# Side-chain choices in a minibinder against a transcription elongation factor

The target is a transcription elongation factor from a Saprospirales bacterium.

Target sequence: MKRNPKKEIFDACVKRQEELIDNFTNEIETVEKEMNDRDNMPSQTDHNPAAEQLAMYNELKKELEFLKYEMRVLEELDIEKEYTEVAPGAVVVTDKRTFFVCVSIEEVGISGDKKVFGLSTEAPIYASMKGKKKGEDFQFRSYHYKVLDVY

Starting binder: NDDDDFLEFLREIKLEIILKNFEEKMEELEEEYEEEKEELMERLEEVEDDEEGIEEVIEEIFAANTSYKTMMSAAFSLAKLRMKRVNFDV

Modelled complex:
């Protein structure tokens, strides 16, 4: 079985996380501008959207701070370290999906028409795979996984 | 086995809650927008021959629509992120 370099997987995950951070940053700026524009326009109605806009702004800021925290977790990984068992920083190849243990990242495409998921150590499925080695099995919910490789 | 069924049940509940909260937010935003738009359409009738008044009401209609679209986009982005975090595709 030919491995994708961990650097390639890491770079794809970082890129996806950067895109998400950029998207939320832009959304926050758009909401902030809308809040300021509505404050400066004399209302011709009794409608007052200020509380709703502020609540949305605060929710977006909270999520952005968490996304930035996740980026720091990614940046602190030692991608040069090779693993023989499932641990933070390991790539876990299974018969169903390939995981990179870092933070929660939606499916990313990598070379060879392959796909990888970022997996947080706080995800429930991680507890089922933690410490597993090549050739071992784990079960999560109704699904059975065979660990084909760990690196 | 009973533990696996229980975990899948919990996942489904979490996704349903996120979806329900998003749908409730959409309804709130739409209702607020339709109320503001209705009031503005009534004011548009009141300012019939006042060109500056007409322009001001039209600007308010565009602002209301822009605010609605902005909040809907943000609500969708939040829901999508939260569903991702329930996250693992099994």
């Amino acid at each position: 079985m030919k491995r994708n370099p961990k650097k390639e997987i890491f770079d794809a995950c970082v890129k996806r996380q950067e895109e998400l951070i950029d998207n939320f940053t832009n959304e926050i700026e758009t909401v902030e501008k809308e809040m300021n524009d509505r404050d400066n326009m004399p209302s011709q109605t009794d409608h007052n959207p200020a509380a709703e806009q502020l609540a949305m702004y605060n929710e977006l800021k909270k999520e952005l701070e968490f996304l930035k925290y996740e980026m720091r977790v990614l940046e602190e990984l030692d991608i040069e370290k090779e693993y023989t068992e499932v641990a933070p920083g390991a790539v876990v190849v299974t018969d169903k999906r390939t995981f990179f243990v870092c933070v929660s990242i939606e499916e990313v495409g990598i070379s060879g028409d392959k796909k990888v998921f970022g997996l947080s150590t706080e995800a429930p499925i991680y507890a089922s795979m933690k410490g597993k080695k090549k050739g071992e099995d784990f079960q999560f919910r109704s699904y059975h996984y065979k660990v084909l490789d760990v690196y | 086995n009973d533990d696996d069924d229980f975990l899948e049940f919990l996942r489904e509940i979490k996704l349903e809650i996120i979806l329900k909260n998003f749908e409730e937010k959409m309804e709130e935003l739409e209702e607020e927008y339709e109320e503001e738009k209705e009031e503005l359409m009534e004011r548009l009738e009141e300012v019939e021959d006042d060109e500056e008044g007409i322009e001001e009401v039209i600007e308010e209609i565009f602002a209301a629509n822009t605010s609605y679209k902005t909040m809907m986009s943000a609500a969708f982005s939040l829901a999508k992120l939260r569903m991702k975090r329930v996250n693992f595709d099994v």

All structures and effects on binding described here are computed predictions, not measurements.

## The Gln44 loop and the target's helical face

The first mutant carries R43Y in binder helix 1, and predicted affinity rises. Arg43 only grazes Gln44 in a target loop, whereas tyrosine rests against it and forms a hydrogen bond. A rigid ring with a polar tip seems to suit this amide better than a flexible, charged chain. The mutant becomes the incumbent, the design on which further substitutions are made.

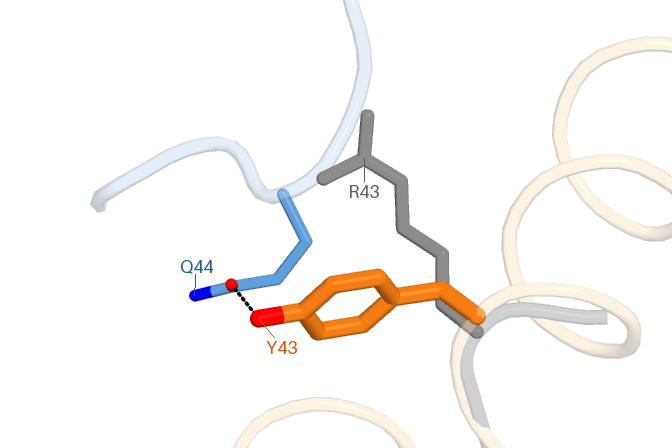
R43Y beside target Gln44, with the old side chain gray, the new one orange and the target blue. Each close-up shows one of several predicted models, with close polar atoms joined by dashes; the text goes by what most predictions agree on, which may be fewer bonds.

With M71L, A74G and R85Q in helix 2, predicted affinity falls. Leu71 loses methionine's contact with target Val31, Gly74 has no methyl to lay against target Glu27 and Met56, and Gln85 gives up salt bridges to target Glu63 and Glu70. Any of these losses could be responsible, and none of the substitutions is kept.

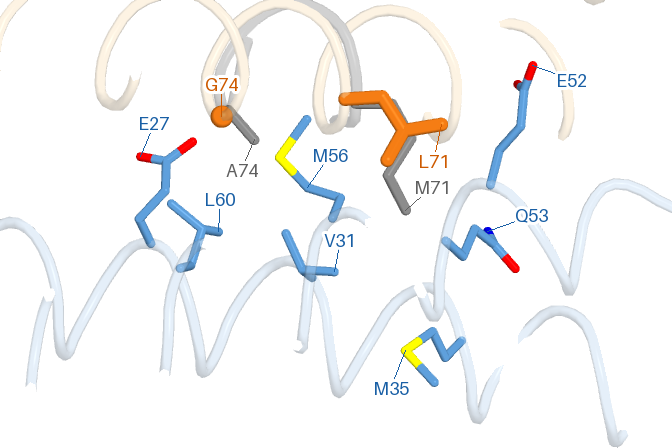
M71L and A74G among target Glu27, Val31, Gln53 and Met56.

Combining R85Y, F88H and D89V near the binder's C-terminus sends predicted affinity sharply down. The mutant cannot be placed reliably on the target, so its contacts are unknown. Removing Arg85's charge may matter, as may replacing Phe88, which lies against target Ser104, Ile105 and Glu106 in the incumbent.

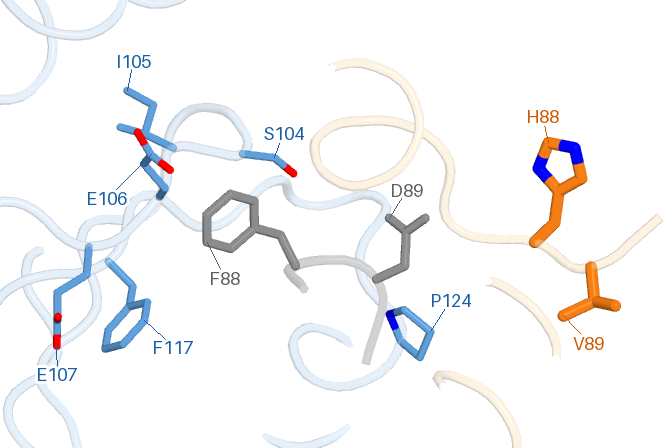
F88H and D89V, overlaid on the incumbent's pose near target Ser104, Ile105, Glu106 and Pro124.

E60K, A63L and S73K, all in helix 2, lower predicted affinity. Lys60 still hydrogen-bonds to the target loop but leaves its Ser43, while Leu63 touches target Met41 as alanine does. Lys73 loses serine's hydrogen bond to target Glu27 and forms no salt bridge in return: a nearby opposite charge does not guarantee a pair. Binder Tyr43 also loses its hydrogen bond.

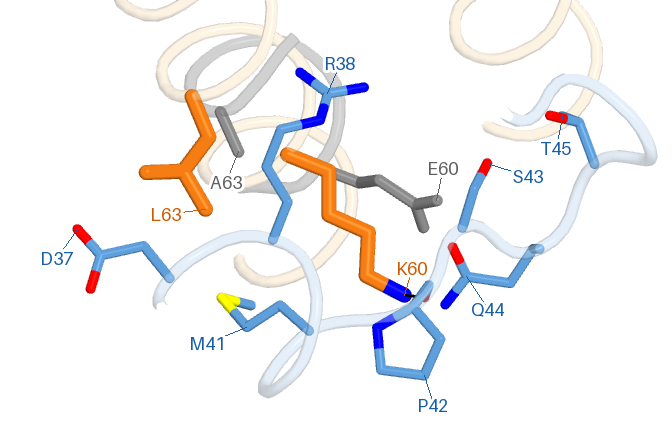
E60K and A63L beside target Met41, Pro42, Ser43 and Gln44.

For E36F in helix 1, predicted affinity drops. The ring lies against target Thr45 and His47 but cannot reproduce glutamate's salt bridge to target Arg38, which also loses its hydrogen bond with binder Ser67. These polar links appear to be worth more than the added packing.

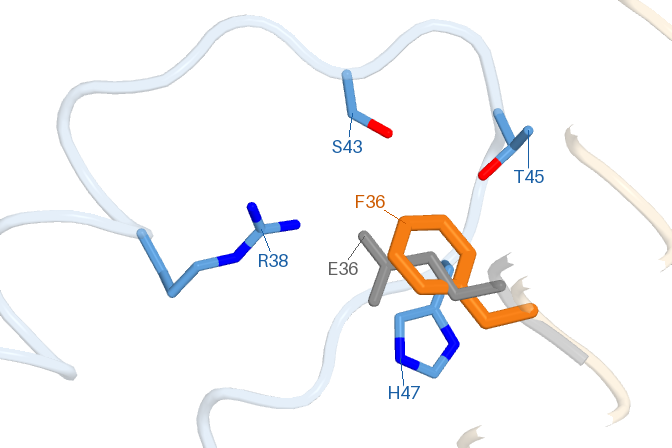
E36F with target Arg38, Thr45 and His47.

## The Phe24 patch and the acidic residues along the helices

E28R in helix 1 joins S77M and L81Y in helix 2, and predicted affinity rises. Arg28 turns a like-charge encounter with target Glu52 into a salt bridge. Met77 settles against target Phe24 and Glu27, which serine hardly reaches. Tyr81 keeps leucine's contact with target Phe24 and trades Glu63 for Leu20 and Leu67. Charge pairing and fuller cover of this hydrophobic patch are both plausible causes, though their shares cannot be separated. All three substitutions pass into the new incumbent, alongside R43Y.

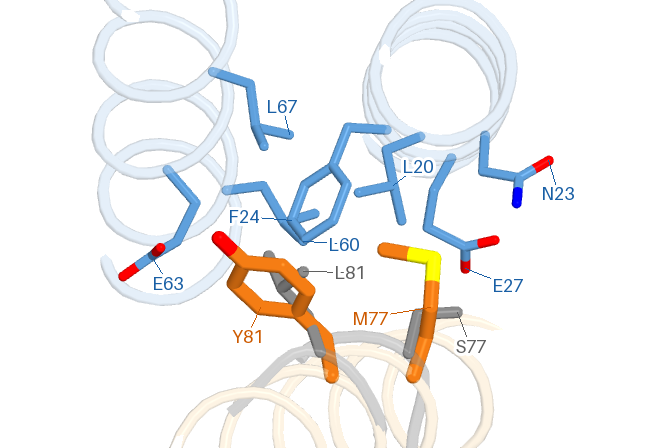
S77M and L81Y with target Leu20, Phe24, Glu27 and Leu67.

M71L and A74G return, now with F88L, and predicted affinity falls steeply. No dependable bound arrangement emerges. In the incumbent, Met71 and Ala74 both touch target Met56, and Phe88 covers the target's Ser104 loop, so trimming all three may leave helix 2 too little support.

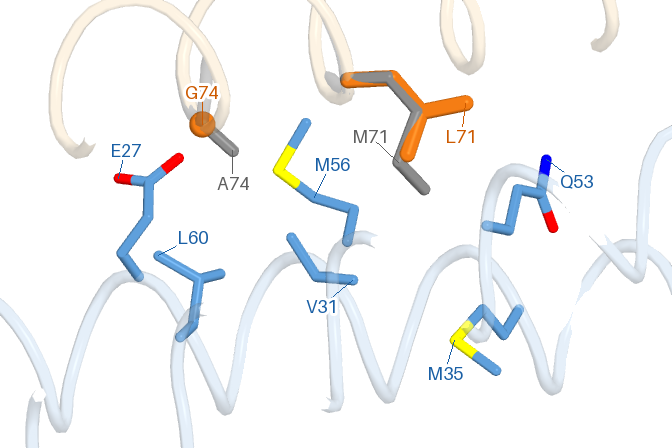
M71L and A74G, overlaid on the incumbent's pose near target Glu27, Val31 and Met56.

## Polar contacts, from the chain ends to the middle

E8D and N21K in helix 1, together with D89K in the binder's tail, reduce predicted affinity. The shorter Asp8 loses the salt bridge to target Arg141, and position 21 has no lasting target contact either way. Lys89 still touches target Ser104, but without aspartate's hydrogen bond. Either lost polar link could contribute.

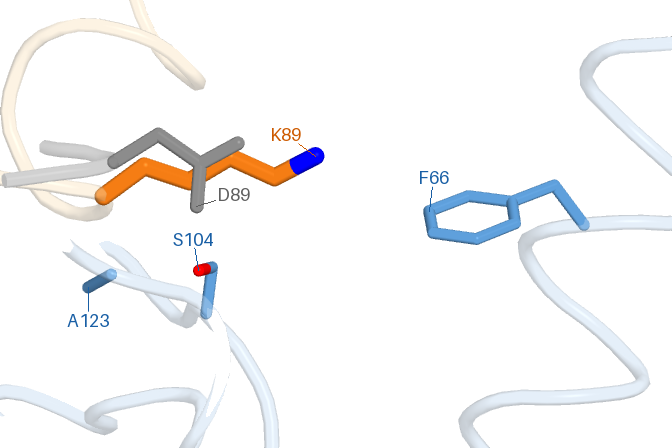
D89K near target Phe66, Ser104 and Ala123.

D4N and R28L in helix 1, with S67H in helix 2, bring a large fall in predicted affinity. Asn4 holds the target backbone at Arg141 but no longer at Ser142, and Leu28 forfeits the salt bridge to target Glu52. His67 exchanges serine's hydrogen bonds with target Glu34 and Arg38 for one with Gln53. Polar pairing suffers at separate sites, so no single cause stands out.

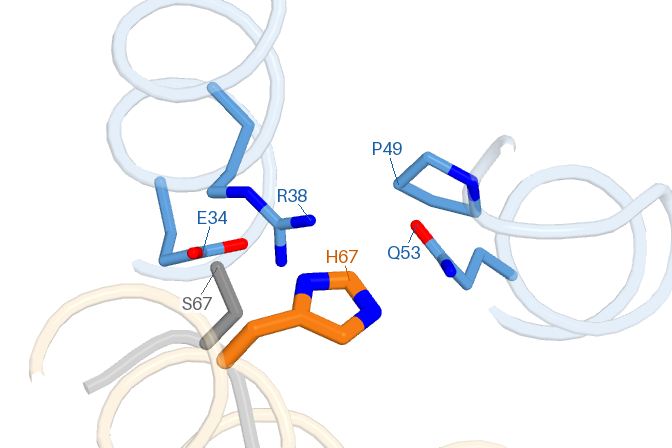
S67H among target Glu34, Arg38 and Gln53.

## The Leu60 pocket and the outlying loops

L78I in helix 2 leaves predicted affinity about level, and the incumbent stays. Leucine touches target Phe24, Glu59, Leu60 and Glu63, while isoleucine retains only Glu59 and Leu60. New packing nearby, including binder Ala75 against target Met56, may compensate.

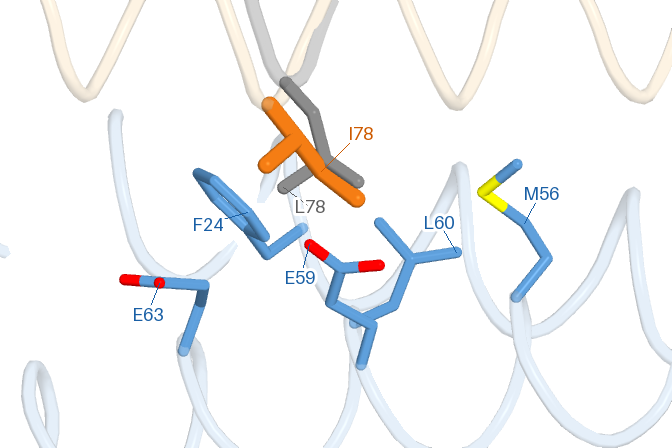
L78I with target Phe24, Glu59, Leu60 and Glu63.

When D89K is made alone, predicted affinity falls sharply. The tail residue loses its hydrogen bond and packing with target Ser104 and merely brushes target Glu107. At the other end of the binder, contacts with target Phe140 and Ser142 disappear. Aspartate's hydrogen bond therefore looks useful, although the contacts do not clearly explain why the fall is milder when E8D and N21K are present.

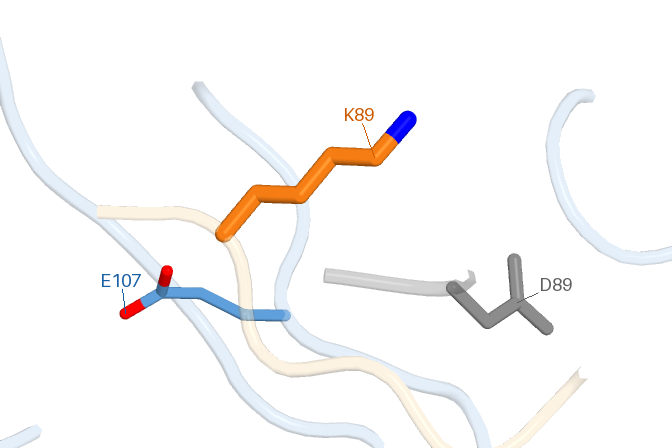
D89K near target Glu107, with the incumbent overlaid on the new pose.

L29N in helix 1 produces a steep drop in predicted affinity, with no trustworthy placement of the binder. Leu29 scarcely touches target Glu52, so direct contacts do not account for this. Asparagine is polar and a poorer helix former, and it may unsettle the binder's own fold.

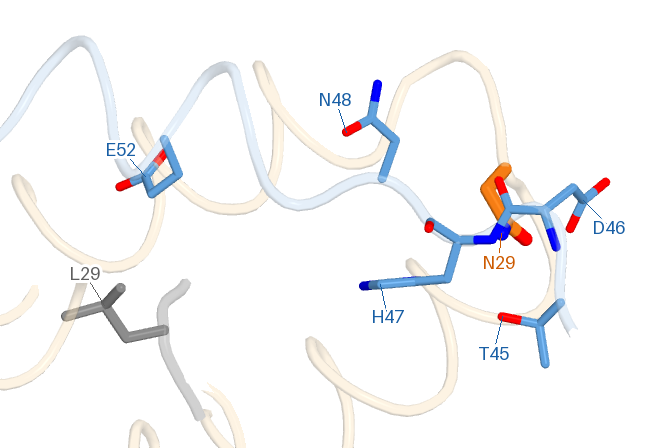
L29N, overlaid on the incumbent's pose near target His47 and Glu52.

Further along helix 1, E35D makes no appreciable difference to predicted affinity and is not retained. Aspartate preserves the charge and turns a glancing touch on target His47 into closer packing, which apparently adds little.

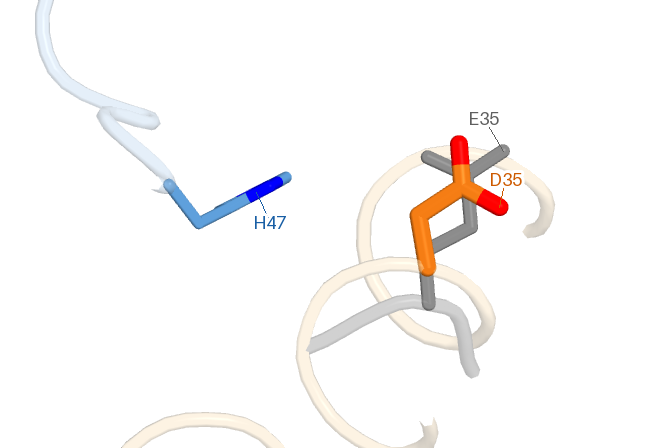
E35D beside target His47.

With K25V in helix 1 and L78I and F88W in helix 2, predicted affinity holds roughly steady. Val25 loses lysine's salt bridge to target Glu59 and most of its contact with Met56, and Ile78 again leaves target Phe24 and Glu63. Trp88 stays on target Ser104 and Glu106 while exchanging Ile105 for Leu20. The effects may be small or may cancel, and the incumbent stands.

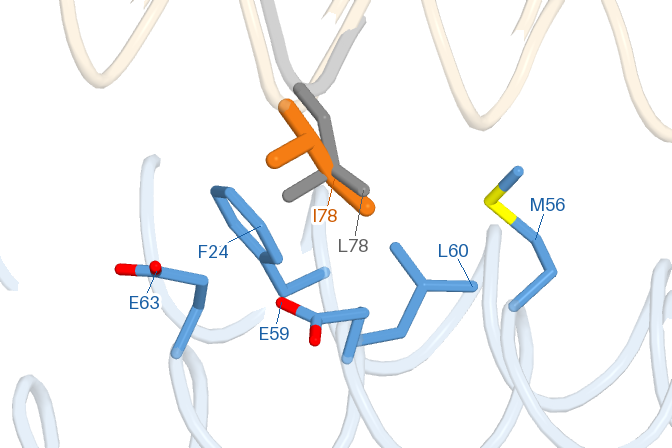
L78I amid target Phe24, Met56, Glu59, Leu60 and Glu63.

L78F alone lowers predicted affinity greatly. The ring touches the same target residues as leucine, but contacts shift elsewhere: binder Ser67 loses a hydrogen bond to target Glu34, and binder Leu7 leaves target Phe140. Since isoleucine is tolerated, the likely difficulty is a bulky ring that alters how the whole binder sits.

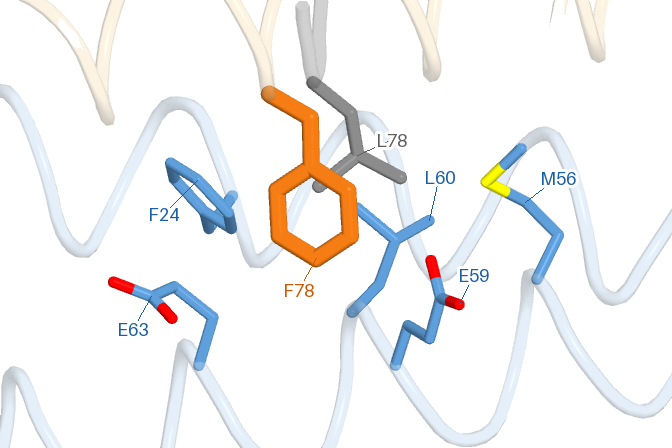
L78F with target Phe24, Glu59, Leu60 and Glu63.

## Helix 2 along the Met41 loop and the Glu27 helix

The mutant with E60A, A64L and A74G shows a large fall in predicted affinity. Ala60 abandons glutamate's packing on target Met41, Ser43 and Gln44, along with its hydrogen bonds to that loop's backbone. Leu64, like alanine, only skims target Arg38. Gly74 keeps its backbone hydrogen bond to target Glu27 but loses the methyl's packing, and it may also loosen the helix.

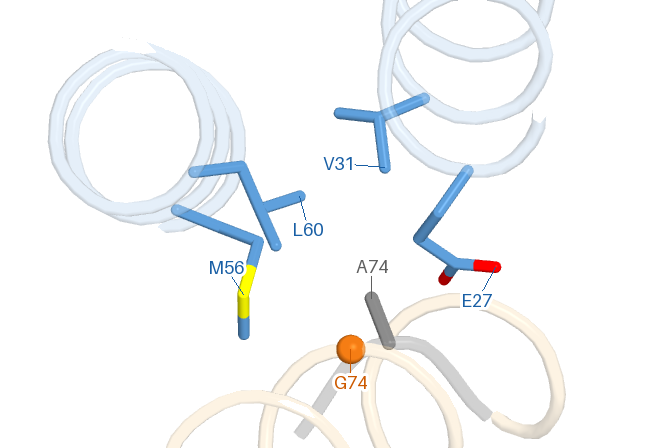
A74G near target Glu27, Val31, Met56 and Leu60.

After E60Q, T66K and Y81H, predicted affinity is essentially unchanged. Gln60 still hydrogen-bonds to the target loop's backbone, suggesting that length and polarity matter more here than negative charge. Lys66, replacing a threonine that makes little contact, pairs with target Glu34 and Asp37 but approaches target Lys33. His81 keeps target Phe24, loses Leu20 and Leu67, and hydrogen-bonds to Glu63, whose salt bridge with binder Arg82 disappears. Gains and losses may balance, and the incumbent remains.

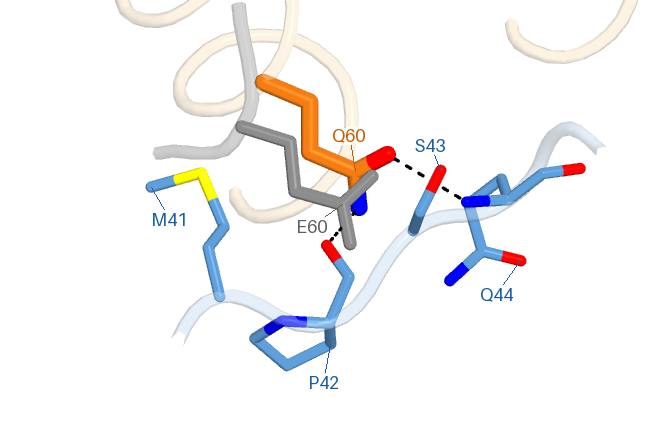
E60Q beside target Met41, Pro42, Ser43 and Gln44.

## What the interface asks of a binder

The best design carries E28R, R43Y, S77M and L81Y. Its predicted affinity is far above that of the starting binder, and its interface is modelled with confidence.

Final sequence: NDDDDFLEFLREIKLEIILKNFEEKMERLEEEYEEEKEELMEYLEEVEDDEEGIEEVIEEIFAANTSYKTMMSAAFMLAKYRMKRVNFDV

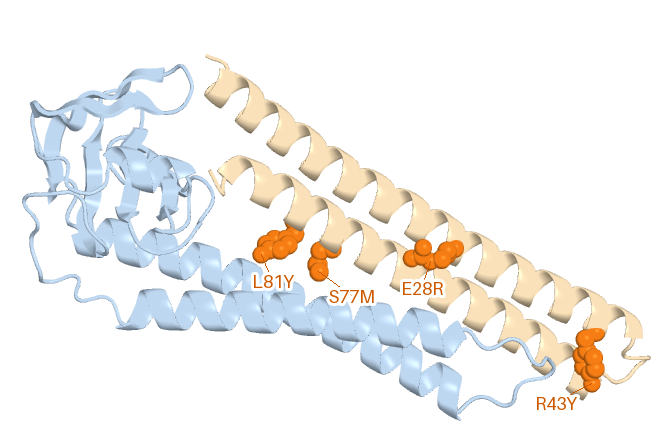
The final complex, with the target pale blue, the binder pale orange and side chains that differ from the start as orange spheres.

The predictions favor hydrophobic cover of the target's Leu20, Phe24, Leu60 and Leu67, supplied by binder Met77, a ring at 81 and a medium aliphatic side chain at 78. They also favor keeping binder Met71, Ala74 and an aromatic residue at 88, although these positions are only varied in combinations.

Around that center, the preferred binder has well-matched polar groups: Tyr43 for target Gln44, Glu36 for target Arg38 and Asp89 for target Ser104. Combined mutants further point to Arg28 opposite target Glu52, a small hydrogen-bonding serine at 67, and glutamate or glutamine at 60 to reach the target loop's backbone.

The predictions disfavor phenylalanine at binder positions 36 and 78, lysine at 89 and, less certainly, glycine at 74. They also argue against asparagine in place of binder Leu29, a reminder that a residue can matter while making almost no contact with the target.